The target is a DUF2911 domain-containing protein from Bacteroidota, possibly a single domain of it.

Target sequence: MKYLTTLLSTLLVSLFAFSTTIAQEVPNPRVSPTMISAITVNDTYVKVVYGMPFKNDREIFGQLVPFNEVWRTGANEATEITLTGDVDFGGSSVPAGHYALFTIPGPQEWTIILNNGLGQWGAFRYNQELDVARVTVPVENLEEVWEAFRIQLEDVDGVIHMMLRWDQTGVRVPITPLP

Starting nanobody (VHH), numbered sequentially along the chain: QVQLQESGGGLVQAGGSLRLSCAASGNTSGVLVYGWYRQAPGKERELVASINPDGDTAYADSVKGRFTISRDNAKNTVYLQMNSLKPEDTAVYYCAAADDDDDPINPSYLLEADYWGQGTQVTVSS

This is the structural model for those sequences.
């Protein structure tokens, strides 16, 4: 009787100690969600992965996103683009591969950059020597405010239009699959 | 649901050193940026240092070359090594964390912290 009650008490304490070791961490969704835009045109698959920040009553281009400085083109991790075939990217020949997508916003035009430096947070480690393409596109003034930054892909007669829009500013890059 | 606990504050003579620690607990997998802020009596709270997921750091001009922020992901802990301390470094030091980084140029100065520690007093005597 004496040893049975002692054994039972010891077992009960051990069970309580075990219950405190179980922890499961479930991450919250990101405040700026990760977005994917993808399209296939003429057997070429294009995918863009980016963070989608919100305007939140801020002034965007020229303020939050300074003009004439390299931008991660989103939030958190730098935007990345995947090409499964060779393309003409805004007039520049780019081989199939994976690239970081940086931009340099200007008031009338943007420079769009494909870069070999993958896996970056922001643009803090941007290295121009790793650029594969630099193309300049005109700013399109939008009638509506785009609260969320969006990158969208559209097939326009066999040419992929990559459209970047935030606030009242838009740009587009034509991406033509190469044979 | 992130809790931040600072430690390592105290009294130190000018020219001395202190190492602050910030232990993070709870649902920390969503935290993207950690930082240290300080608030001296009669002054606004200011960012002292920050560290992003790539290990890149940023510092206030007043502490560059003297303070070093680092993190130990295995221990879920952020450190501030403070060397060559001056009386003007006297303040309450706060650990802070953020779930988002939508500042394209300098996350340290525009970091909108979502979580704060209780603070630890650092006093530098002359």
């Amino acid at each position: 009787m004496k040893y049975l009650t002692t054994l039972l008490s010891t077992l009960l304490v051990s069970l309580f100690a075990f219950s405190t070791t179980i922890a499961q961490e479930v991450p919250n969704p990101r405040v700026s969600p990760t977005m994917i835009s993808a399209i296939t045109v003429n057997d070429t698959y294009v995918k863009v992965v980016y963070g989608m920040p919100f305007k939140n009553d801020r002034e965007i281009f020229g303020q939050l996103v300074p003009f004439n400085e390299v931008w991660r083109t989103g939030a958190n991790e730098a935007t990345e683009i995947t090409l499964t075939g060779d393309v003409d990217f805004g007039g520049s020949s780019v081989p199939a591969g994976h690239y970081a997508l940086f931009t340099i916003p200007g008031p009338q035009e943007w420079t769009i950059i494909l870069n070999n430096g993958l896996g970056q947070w922001g643009a803090f480690r941007y290295n121009q020597e790793l650029d594969v393409a630099r193309v300049t596109v005109p700013v399109e003034n939008l009638e509506e405010v785009w609260e969320a930054f969006r990158i969208q892909l559209e097939d326009v007669d066999g040419v992929i239009h990559m459209m970047l829009r935030w606030d009242q500013t838009g740009v587009r890059v034509p991406i033509t699959p190469l044979p | 649901q992130v809790q931040l606990q600072e430690s390592g504050g105290g009294l130190v003579q000018a020219g001395g050193s202190l190492r602050l620690s910030c232990a993070a607990s709870g649902n920390t997998s969503g935290v993207l940026v950690y930082g240290w802020y300080r608030q001296a009596p009669g002054k606004e709270r200011e960012l002292v240092a920050s560290i992003n997921p790539d290990g890149d750091t940023a510092y206030a001009d007043s502490v560059k070359g003297r303070f070093t922020i680092s993190r130990d992901n295995a221990k879920n802990t952020v450190y501030l090594q403070m060397n060559s301390l001056k009386p003007e470094d006297t303040a309450v030091y706060y650990c802070a964390a953020a779930d988002d980084d939508d500042d394209p140029i300098n996350p340290s100065y525009l970091l909108e912290a979502d979580y704060w520690g209780q603070g630890t007093q650092v006093t530098v005597s002359s």

All structures and binding effects described here are computed, and none has been measured.

## Mutant 1: position 106

Changing asparagine 106 to phenylalanine in the binder's CDR3 is predicted to strengthen binding. Asn106 only grazes the target's Phe124, and Phe106 has no lasting contact with the target, so the contacts do not explain the gain. This mutant becomes the working design.

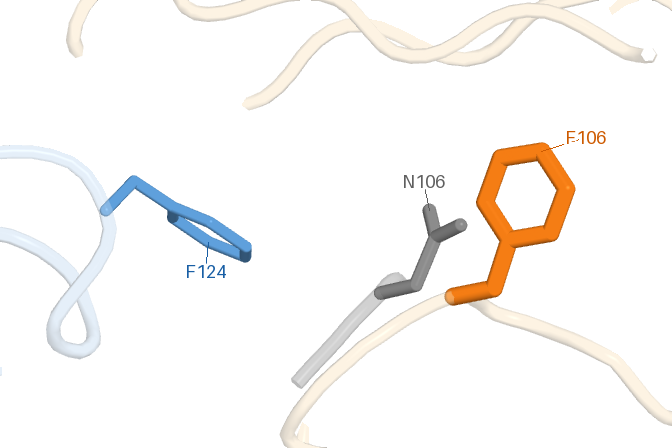
Asparagine 106 to phenylalanine beside the target's Phe124, with the old side chain in gray, the new one in orange and target residues in blue. These views use one predicted model apiece and draw its polar contacts as dashes; the text goes by what most predictions agree on, which may be fewer bonds.

## Mutant 2: position 115

With tyrosine 115 changed to isoleucine at the end of CDR3, predicted affinity is essentially unchanged. Neither side chain engages the target consistently, which suggests that the aromatic ring contributes little to the interface. The working design keeps Tyr115.

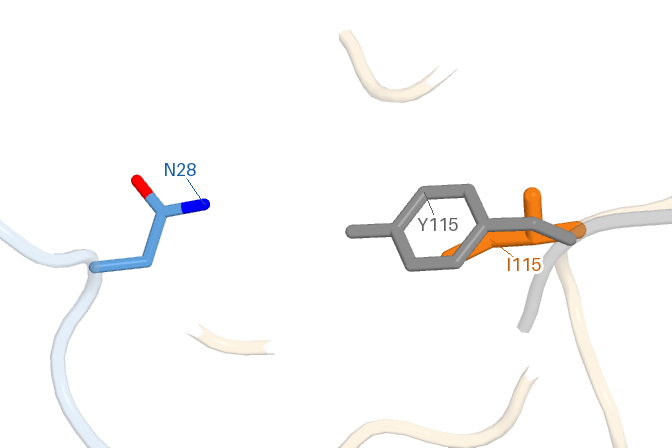
Tyrosine 115 to isoleucine, shown with the target's Asn28.

## Mutant 3: positions 102 and 111

Two CDR3 edits, aspartate 102 to isoleucine and leucine 111 to arginine, are together expected to help binding. Asp102 lies against the target's Pro53 and forms a salt bridge with its Arg58. Ile102 gives up the bridge but nestles among the target's Pro53, Leu64 and Trp166, and its backbone hydrogen-bonds to Trp71. These nonpolar surroundings plausibly suit a branched hydrocarbon better than a carboxylate. Arg111 merely brushes the target's Gln63, where Leu111 had no regular partner.

Nearby, the binder's Pro104 shifts from the target's Leu64 to Pro66, while the binder's Asp56 and Asp101 gain packing against Phe124 and Arg72, respectively. Ile102 is the likelier source of the gain, though it is not tested alone. Both edits enter the working design.

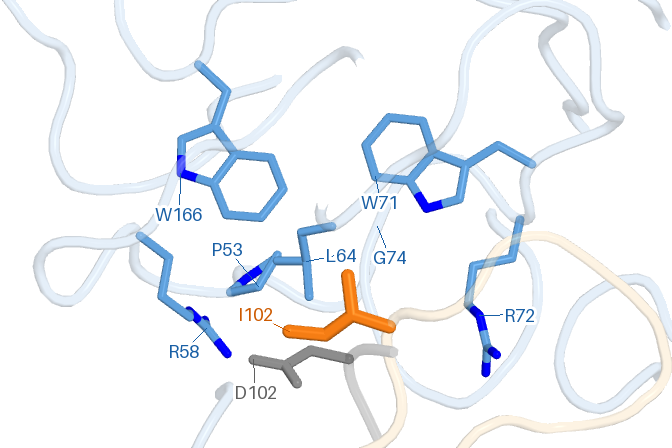
Aspartate 102 to isoleucine among the target's Pro53, Arg58, Leu64, Trp71 and Trp166.

## Mutant 4: positions 30 and 100

Glycine 30 to asparagine in CDR1, combined with aspartate 100 to serine in CDR3, is predicted to weaken binding severely. In the working design, Gly30 skims the target's Asn28, while Asp100 rests on Val31 and hydrogen-bonds to Ser32 and Asn76. The mutant cannot be placed reliably on the target. Serine may be too short to preserve those bonds, but losing glycine's flexibility could also matter. Neither edit is kept.

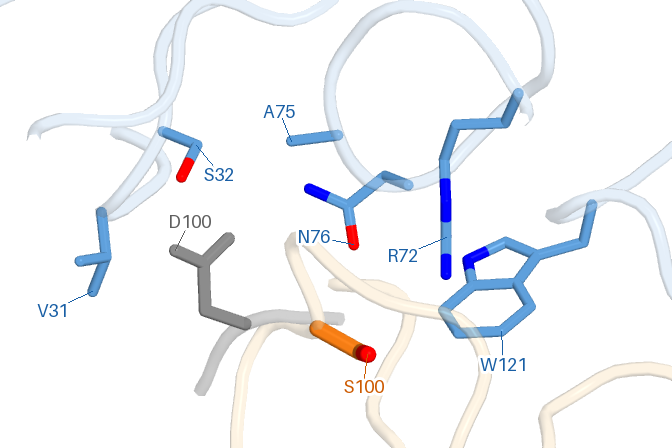
Aspartate 100 to serine near the target's Val31, Ser32 and Asn76.

## Mutant 5: positions 103 and 106

Predicted affinity is lower after changing aspartate 103 to isoleucine and phenylalanine 106 to tryptophan, both in CDR3. The hydrogen bond from position 103 to the target's Arg72 survives, since it uses the binder's backbone, and Trp106 makes only glancing contact with the target's Phe124. The binder's Val33 gains packing against the target's Trp121 as Asp54 loses it. These small shifts offer no clear explanation, and the pair is dropped.

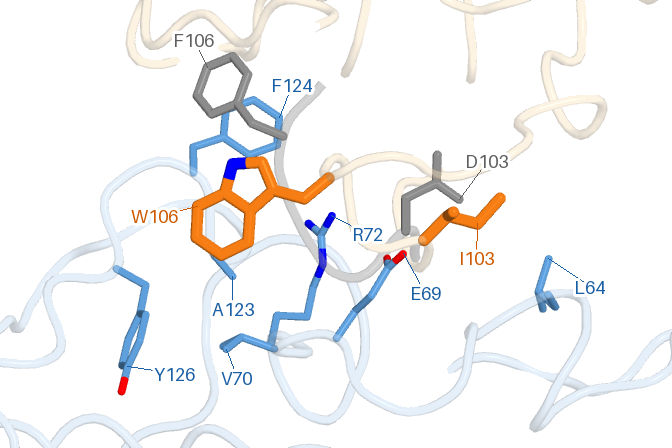
Aspartate 103 to isoleucine and phenylalanine 106 to tryptophan, with the target's Arg72 and Phe124.

## Mutant 6: position 53

The single edit proline 53 to aspartate, in CDR2, is expected to hurt binding badly. The binder's Pro53 sits against the target's Trp121, and without it no dependable binding arrangement emerges. Proline offers a nonpolar ring to the indole and restrains the loop's backbone, and aspartate probably fails in both roles. The working design retains the proline.

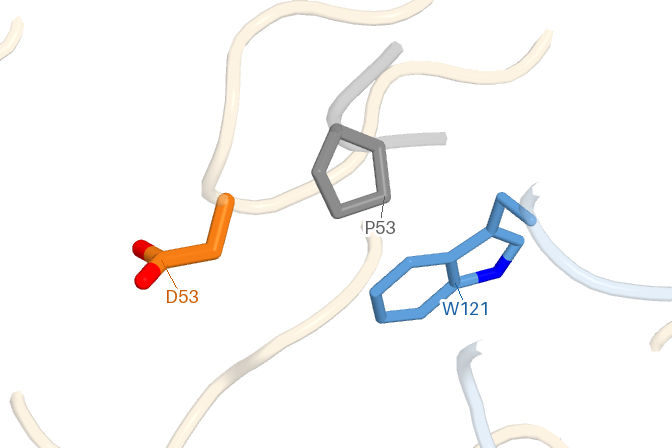
Proline 53 to aspartate next to the target's Trp121.

## Mutant 7: position 104

Proline 104 to lysine in CDR3 makes no appreciable difference to predicted binding. Pro104 leans on the target's Pro66 and Trp71, whereas Lys104 only brushes Glu69, Val70 and Phe124. The binder's Asp54 also loses its packing against the target's Trp121, and Ile105 its packing against Glu69. These contacts appear dispensable, but the edit brings no benefit and is left out.

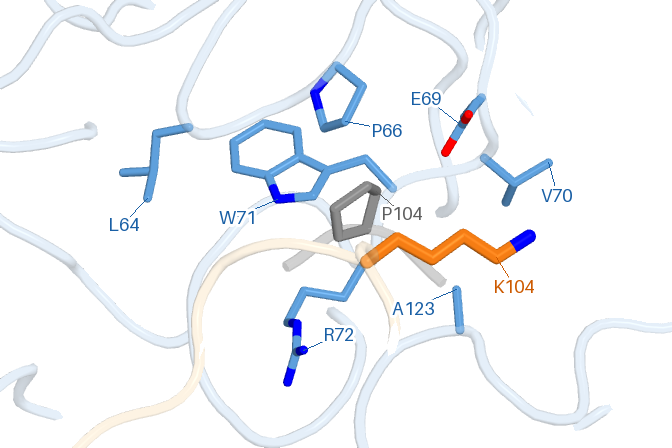
Proline 104 to lysine near the target's Pro66, Glu69, Val70 and Trp71.

## Mutant 8: positions 29, 53 and 105

Serine 29 to tyrosine, proline 53 to glycine and isoleucine 105 to lysine, one edit in each CDR, are jointly predicted to weaken binding. Tyr29 stays against the target's Pro27 and exchanges a hydrogen bond to the Asn28 backbone for bonding and packing with Glu25. Gly53 no longer holds the target's Trp121, Lys105 has only a faint contact with Glu69 where isoleucine packed, and the binder's Asp56 slips off Phe124. Given mutant 6, the missing proline is a reasonable suspect, although the edits are not separated. All are discarded.

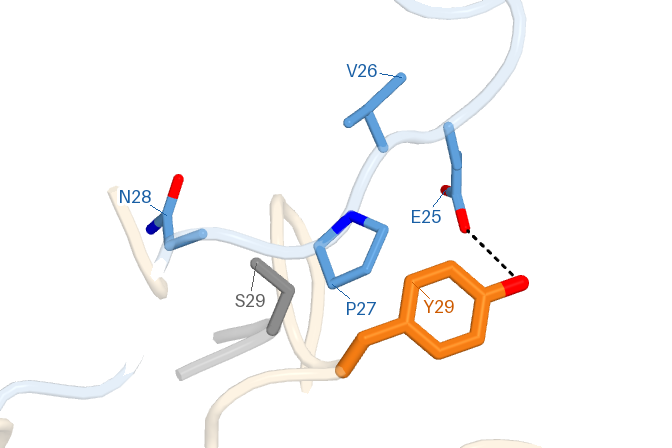
Serine 29 to tyrosine beside the target's Glu25, Pro27 and Asn28.

## Mutant 9: positions 53 and 101

Predicted affinity is far lower with proline 53 to lysine and aspartate 101 to asparagine. No trustworthy model of the complex results. Besides removing the proline from the target's Trp121, this mutant alters a central CDR3 residue. Asp101 forms a salt bridge with the target's Arg72, hydrogen-bonds to Trp121, packs against both, and ties its backbone to Arg72 and Asn76. Asparagine has a similar shape but lacks the charge for the bridge. Either edit could account for the loss, and neither is carried forward.

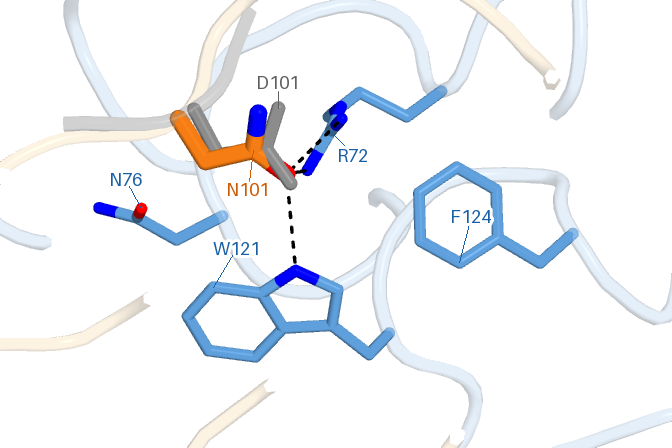
Aspartate 101 to asparagine among the target's Arg72, Asn76 and Trp121.

## Mutant 10: position 104

Changing proline 104 to glutamate leaves predicted affinity about level. Glu104 keeps contact with the target's Trp71, trades Pro66 for Arg72, Gly122 and Ala123, and adds a salt bridge to Arg72 and hydrogen bonds to the Arg72 and Ala123 backbones. Meanwhile, the binder's Asp54 lets go of the target's Trp121, and Asp56 of Phe124. Gains and losses may cancel, or this position may simply be tolerant, as the lysine result suggests. The working design is unchanged.

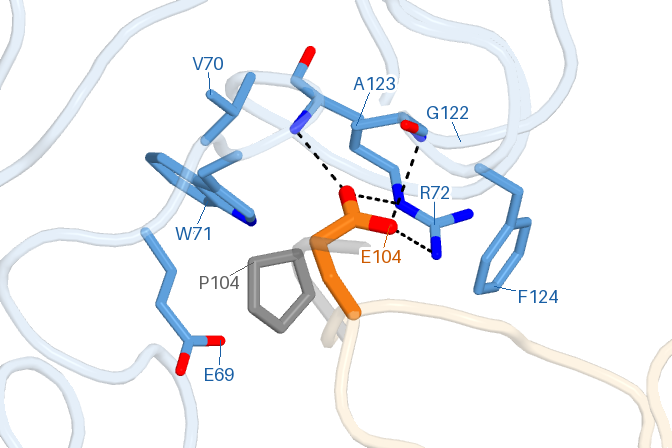
Proline 104 to glutamate with the target's Trp71, Arg72, Gly122 and Ala123.

## Mutant 11: positions 52 and 100

Asparagine 52 to leucine in CDR2 and aspartate 100 to glutamine in CDR3 are expected to hurt binding greatly. Asn52 normally lies against the target's Trp121, and Asp100 bonds to Ser32 and Asn76, but the mutant's position on the target is too uncertain to show new contacts. Glutamine can form hydrogen bonds, yet it is longer and uncharged. Together with mutant 4, this hints that the site prefers aspartate specifically, though Leu52 may share the blame. Both edits are set aside.

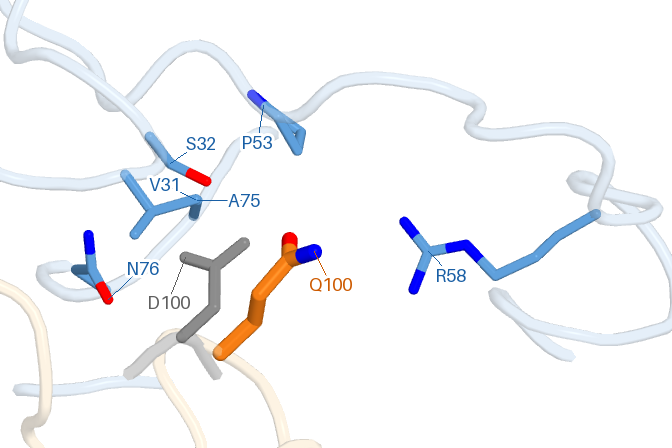
Aspartate 100 to glutamine near the target's Val31, Ser32 and Asn76.

## Mutant 12: position 112

Glutamate 112 to asparagine in CDR3 is expected neither to help nor to hurt. Glu112 is only loosely associated with the target's Arg58, and Asn112 finds no stable partner. The binder's Pro104 and Ile105 also lose packing against the target's Trp71 and Glu69, respectively, apparently at little cost. Glu112 stays.

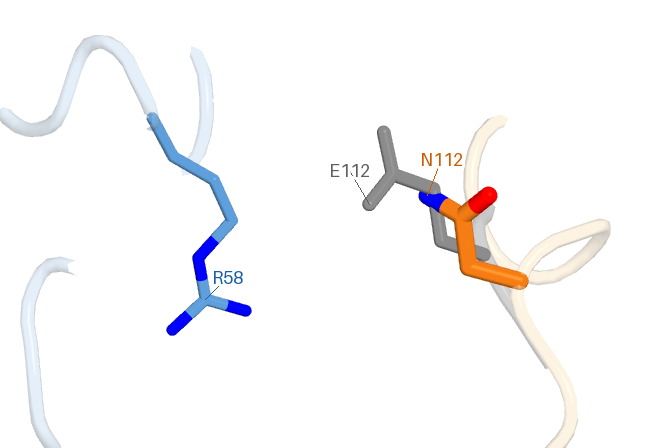
Glutamate 112 to asparagine, shown with the target's Arg58.

## Mutant 13: positions 102 and 104

Isoleucine 102 to phenylalanine, paired with proline 104 to threonine, is predicted to weaken binding sharply. Phe102 retains the target's Pro53 and Leu64 and the backbone bond to Trp71, but contacts Arg58 and Ala75 in place of Trp166. Thr104 preserves proline's contacts with the target's Pro66 and Trp71, while the binder's Asp56 loses Phe124. Since position 104 tolerates both lysine and glutamate, the likelier problem is a bulky ring fitting poorly where isoleucine sat. The pair is not adopted.

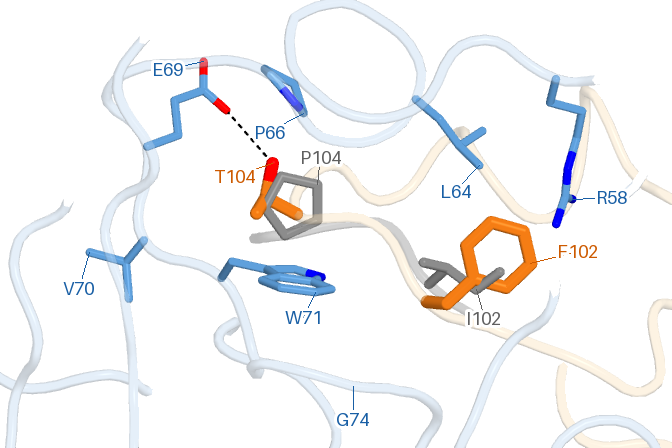
Isoleucine 102 to phenylalanine and proline 104 to threonine, with the target's Arg58, Leu64, Pro66 and Trp71.

## Mutant 14: positions 100, 106 and 111

Three CDR3 edits, aspartate 100 to tryptophan, phenylalanine 106 to leucine and arginine 111 to methionine, give a much lower predicted affinity. The mutant has no well-defined placement on the target. Phe106 and Arg111 have little direct contact to lose, whereas a large indole at position 100 cannot be expected to reproduce aspartate's bonds to the target's Ser32 and Asn76. That points to Trp100, but this mutant also replaces residues from both earlier gains. None of the edits is retained.

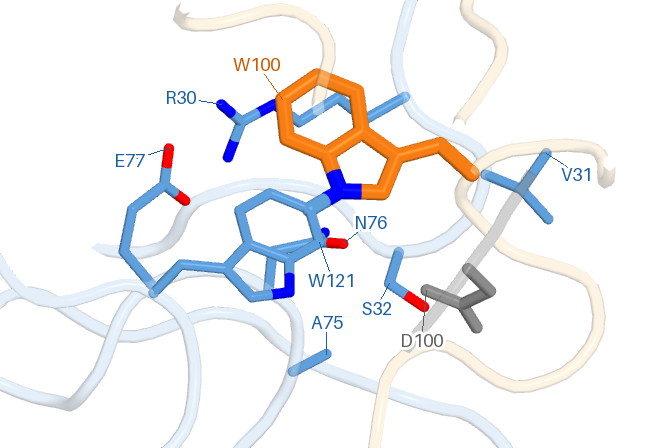
Aspartate 100 to tryptophan among the target's Val31, Ser32, Asn76 and Trp121.

## Mutant 15: positions 54, 56 and 108

Binding is predicted to weaken markedly with aspartate 54 to arginine and aspartate 56 to tyrosine in CDR2, plus serine 108 to isoleucine in CDR3. Arg54 still lies against the target's Trp121, but its hydrogen bond moves from that residue's backbone to Gly119. Tyr56 rests on the target's Arg125, giving up aspartate's salt bridge with it and the contact with Phe124. Ile108 loses serine's marginal contact with Phe124. Removing two negative charges and adding a positive one near Arg125 is plausibly unfavorable. The working design stays as it is.

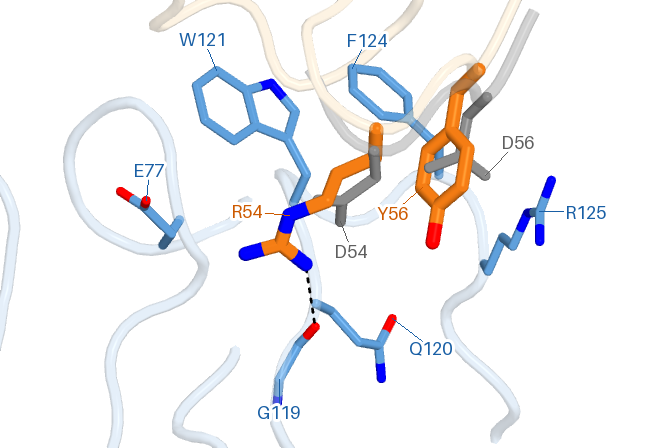
Aspartate 54 to arginine and aspartate 56 to tyrosine, with the target's Gly119, Trp121, Phe124 and Arg125.

## Mutant 16: positions 99, 101 and 102

Aspartate 99 to asparagine, aspartate 101 to leucine and isoleucine 102 to leucine are together expected to do serious harm to binding. This CDR3 stretch normally contacts the target's Val31 through Asp99, Arg72, Asn76 and Trp121 through Asp101, and the nonpolar patch through Ile102. The mutant yields no credible bound structure. Leu101 is the most drastic edit, since it can supply neither the salt bridge nor the side-chain hydrogen bond, but its effect is not isolated. The edits go no further.

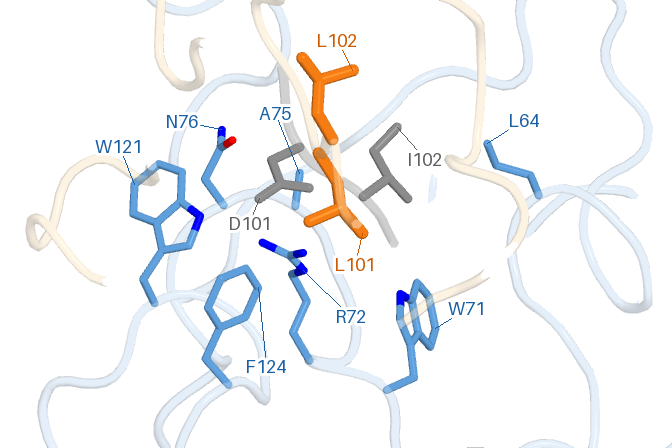
Isoleucine 102 to leucine and aspartate 101 to leucine, laid onto the working design's pose near the target's Leu64, Trp71, Arg72, Asn76 and Trp121.

## Mutant 17: positions 54, 104 and 108

With aspartate 54 to alanine, proline 104 to serine and serine 108 to tyrosine, predicted affinity is higher. Ala54 loses the hydrogen bond to the target's Trp121 backbone and only grazes that residue. Ser104 lightly touches the target's Pro66, Glu69, Val70 and Trp71, and Tyr108 has no persistent contact. The binder's Ser29 also leaves the target's Pro27. Because contacts mostly thin out, they do not account for the gain, and no single edit can be credited. All three join the working design.

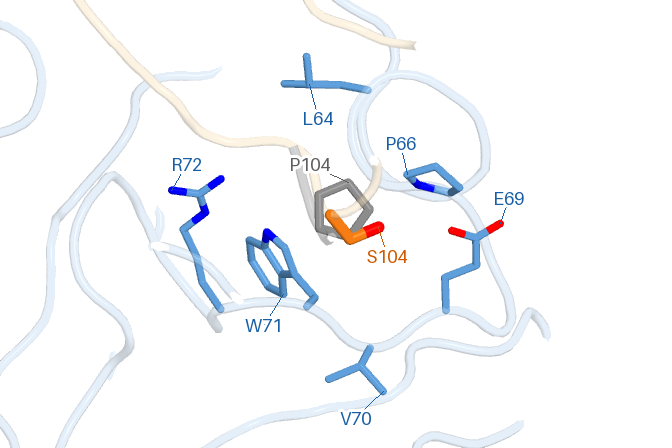
Proline 104 to serine near the target's Pro66, Glu69, Val70 and Trp71.

## Mutant 18: position 56

On its own, aspartate 56 to leucine is predicted to weaken binding substantially. Asp56 packs against the target's Phe124 and Arg125 and forms a salt bridge with the latter. Leu56 keeps only the packing against Arg125, and a new contact between the binder's Leu32 and the target's Arg30 does not compensate. As with tyrosine in mutant 15, touching the arginine seems a poor substitute for pairing with its charge. Asp56 is kept.

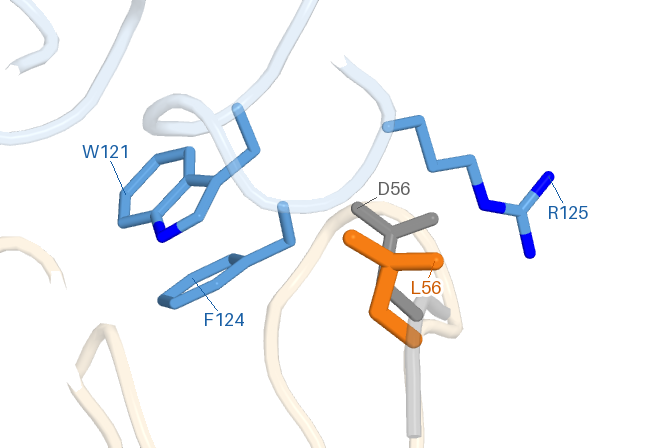
Aspartate 56 to leucine beside the target's Trp121, Phe124 and Arg125.

## The final design and the target's preferences

The best design overall is mutant 17, which differs from the start at Ala54, Ile102, Ser104, Phe106, Tyr108 and Arg111. Its predicted affinity is far higher than the starting nanobody's, although its interface is modelled with only moderate confidence.

Final sequence: QVQLQESGGGLVQAGGSLRLSCAASGNTSGVLVYGWYRQAPGKERELVASINPAGDTAYADSVKGRFTISRDNAKNTVYLQMNSLKPEDTAVYYCAAADDDIDSIFPYYLREADYWGQGTQVTVSS

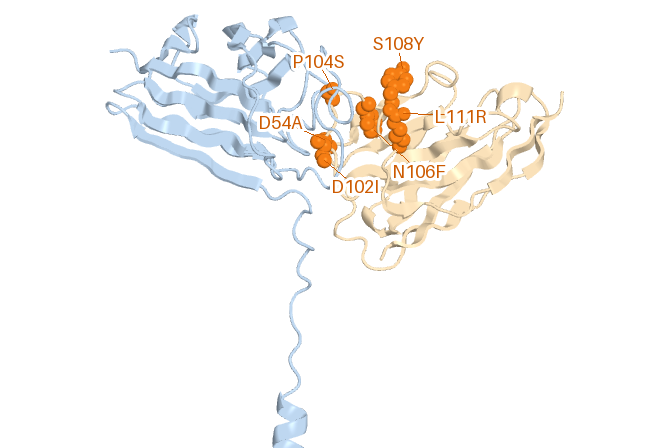
The final complex, with the target in pale blue, the binder in pale orange and side chains that differ from the start as orange spheres.

The predictions favor short, acidic side chains at three binder positions: Asp56 facing the target's Arg125, Asp100 facing Ser32 and Asn76, and Asp101 facing Arg72 and Trp121. The evidence is most direct for Asp56, since the others are only changed alongside other edits. Position 102 appears best served by a branched aliphatic residue, isoleucine, against the target's Pro53, Leu64 and Trp166. The target's Trp121 is flanked by the binder's Leu32, Asn52 and Pro53, and every mutant lacking that proline has a lower predicted affinity.

Binder positions 104, 112 and 115 are more forgiving, even though Glu112 forms a salt bridge with the target's Arg58 in the final model, and position 54 can do without its hydrogen bond. Phenylalanine is favored over asparagine at 106 for reasons the contacts do not reveal. The edits to avoid are those that remove the three key carboxylates, replace the binder's Pro53 or, less certainly, put an aromatic ring at position 102.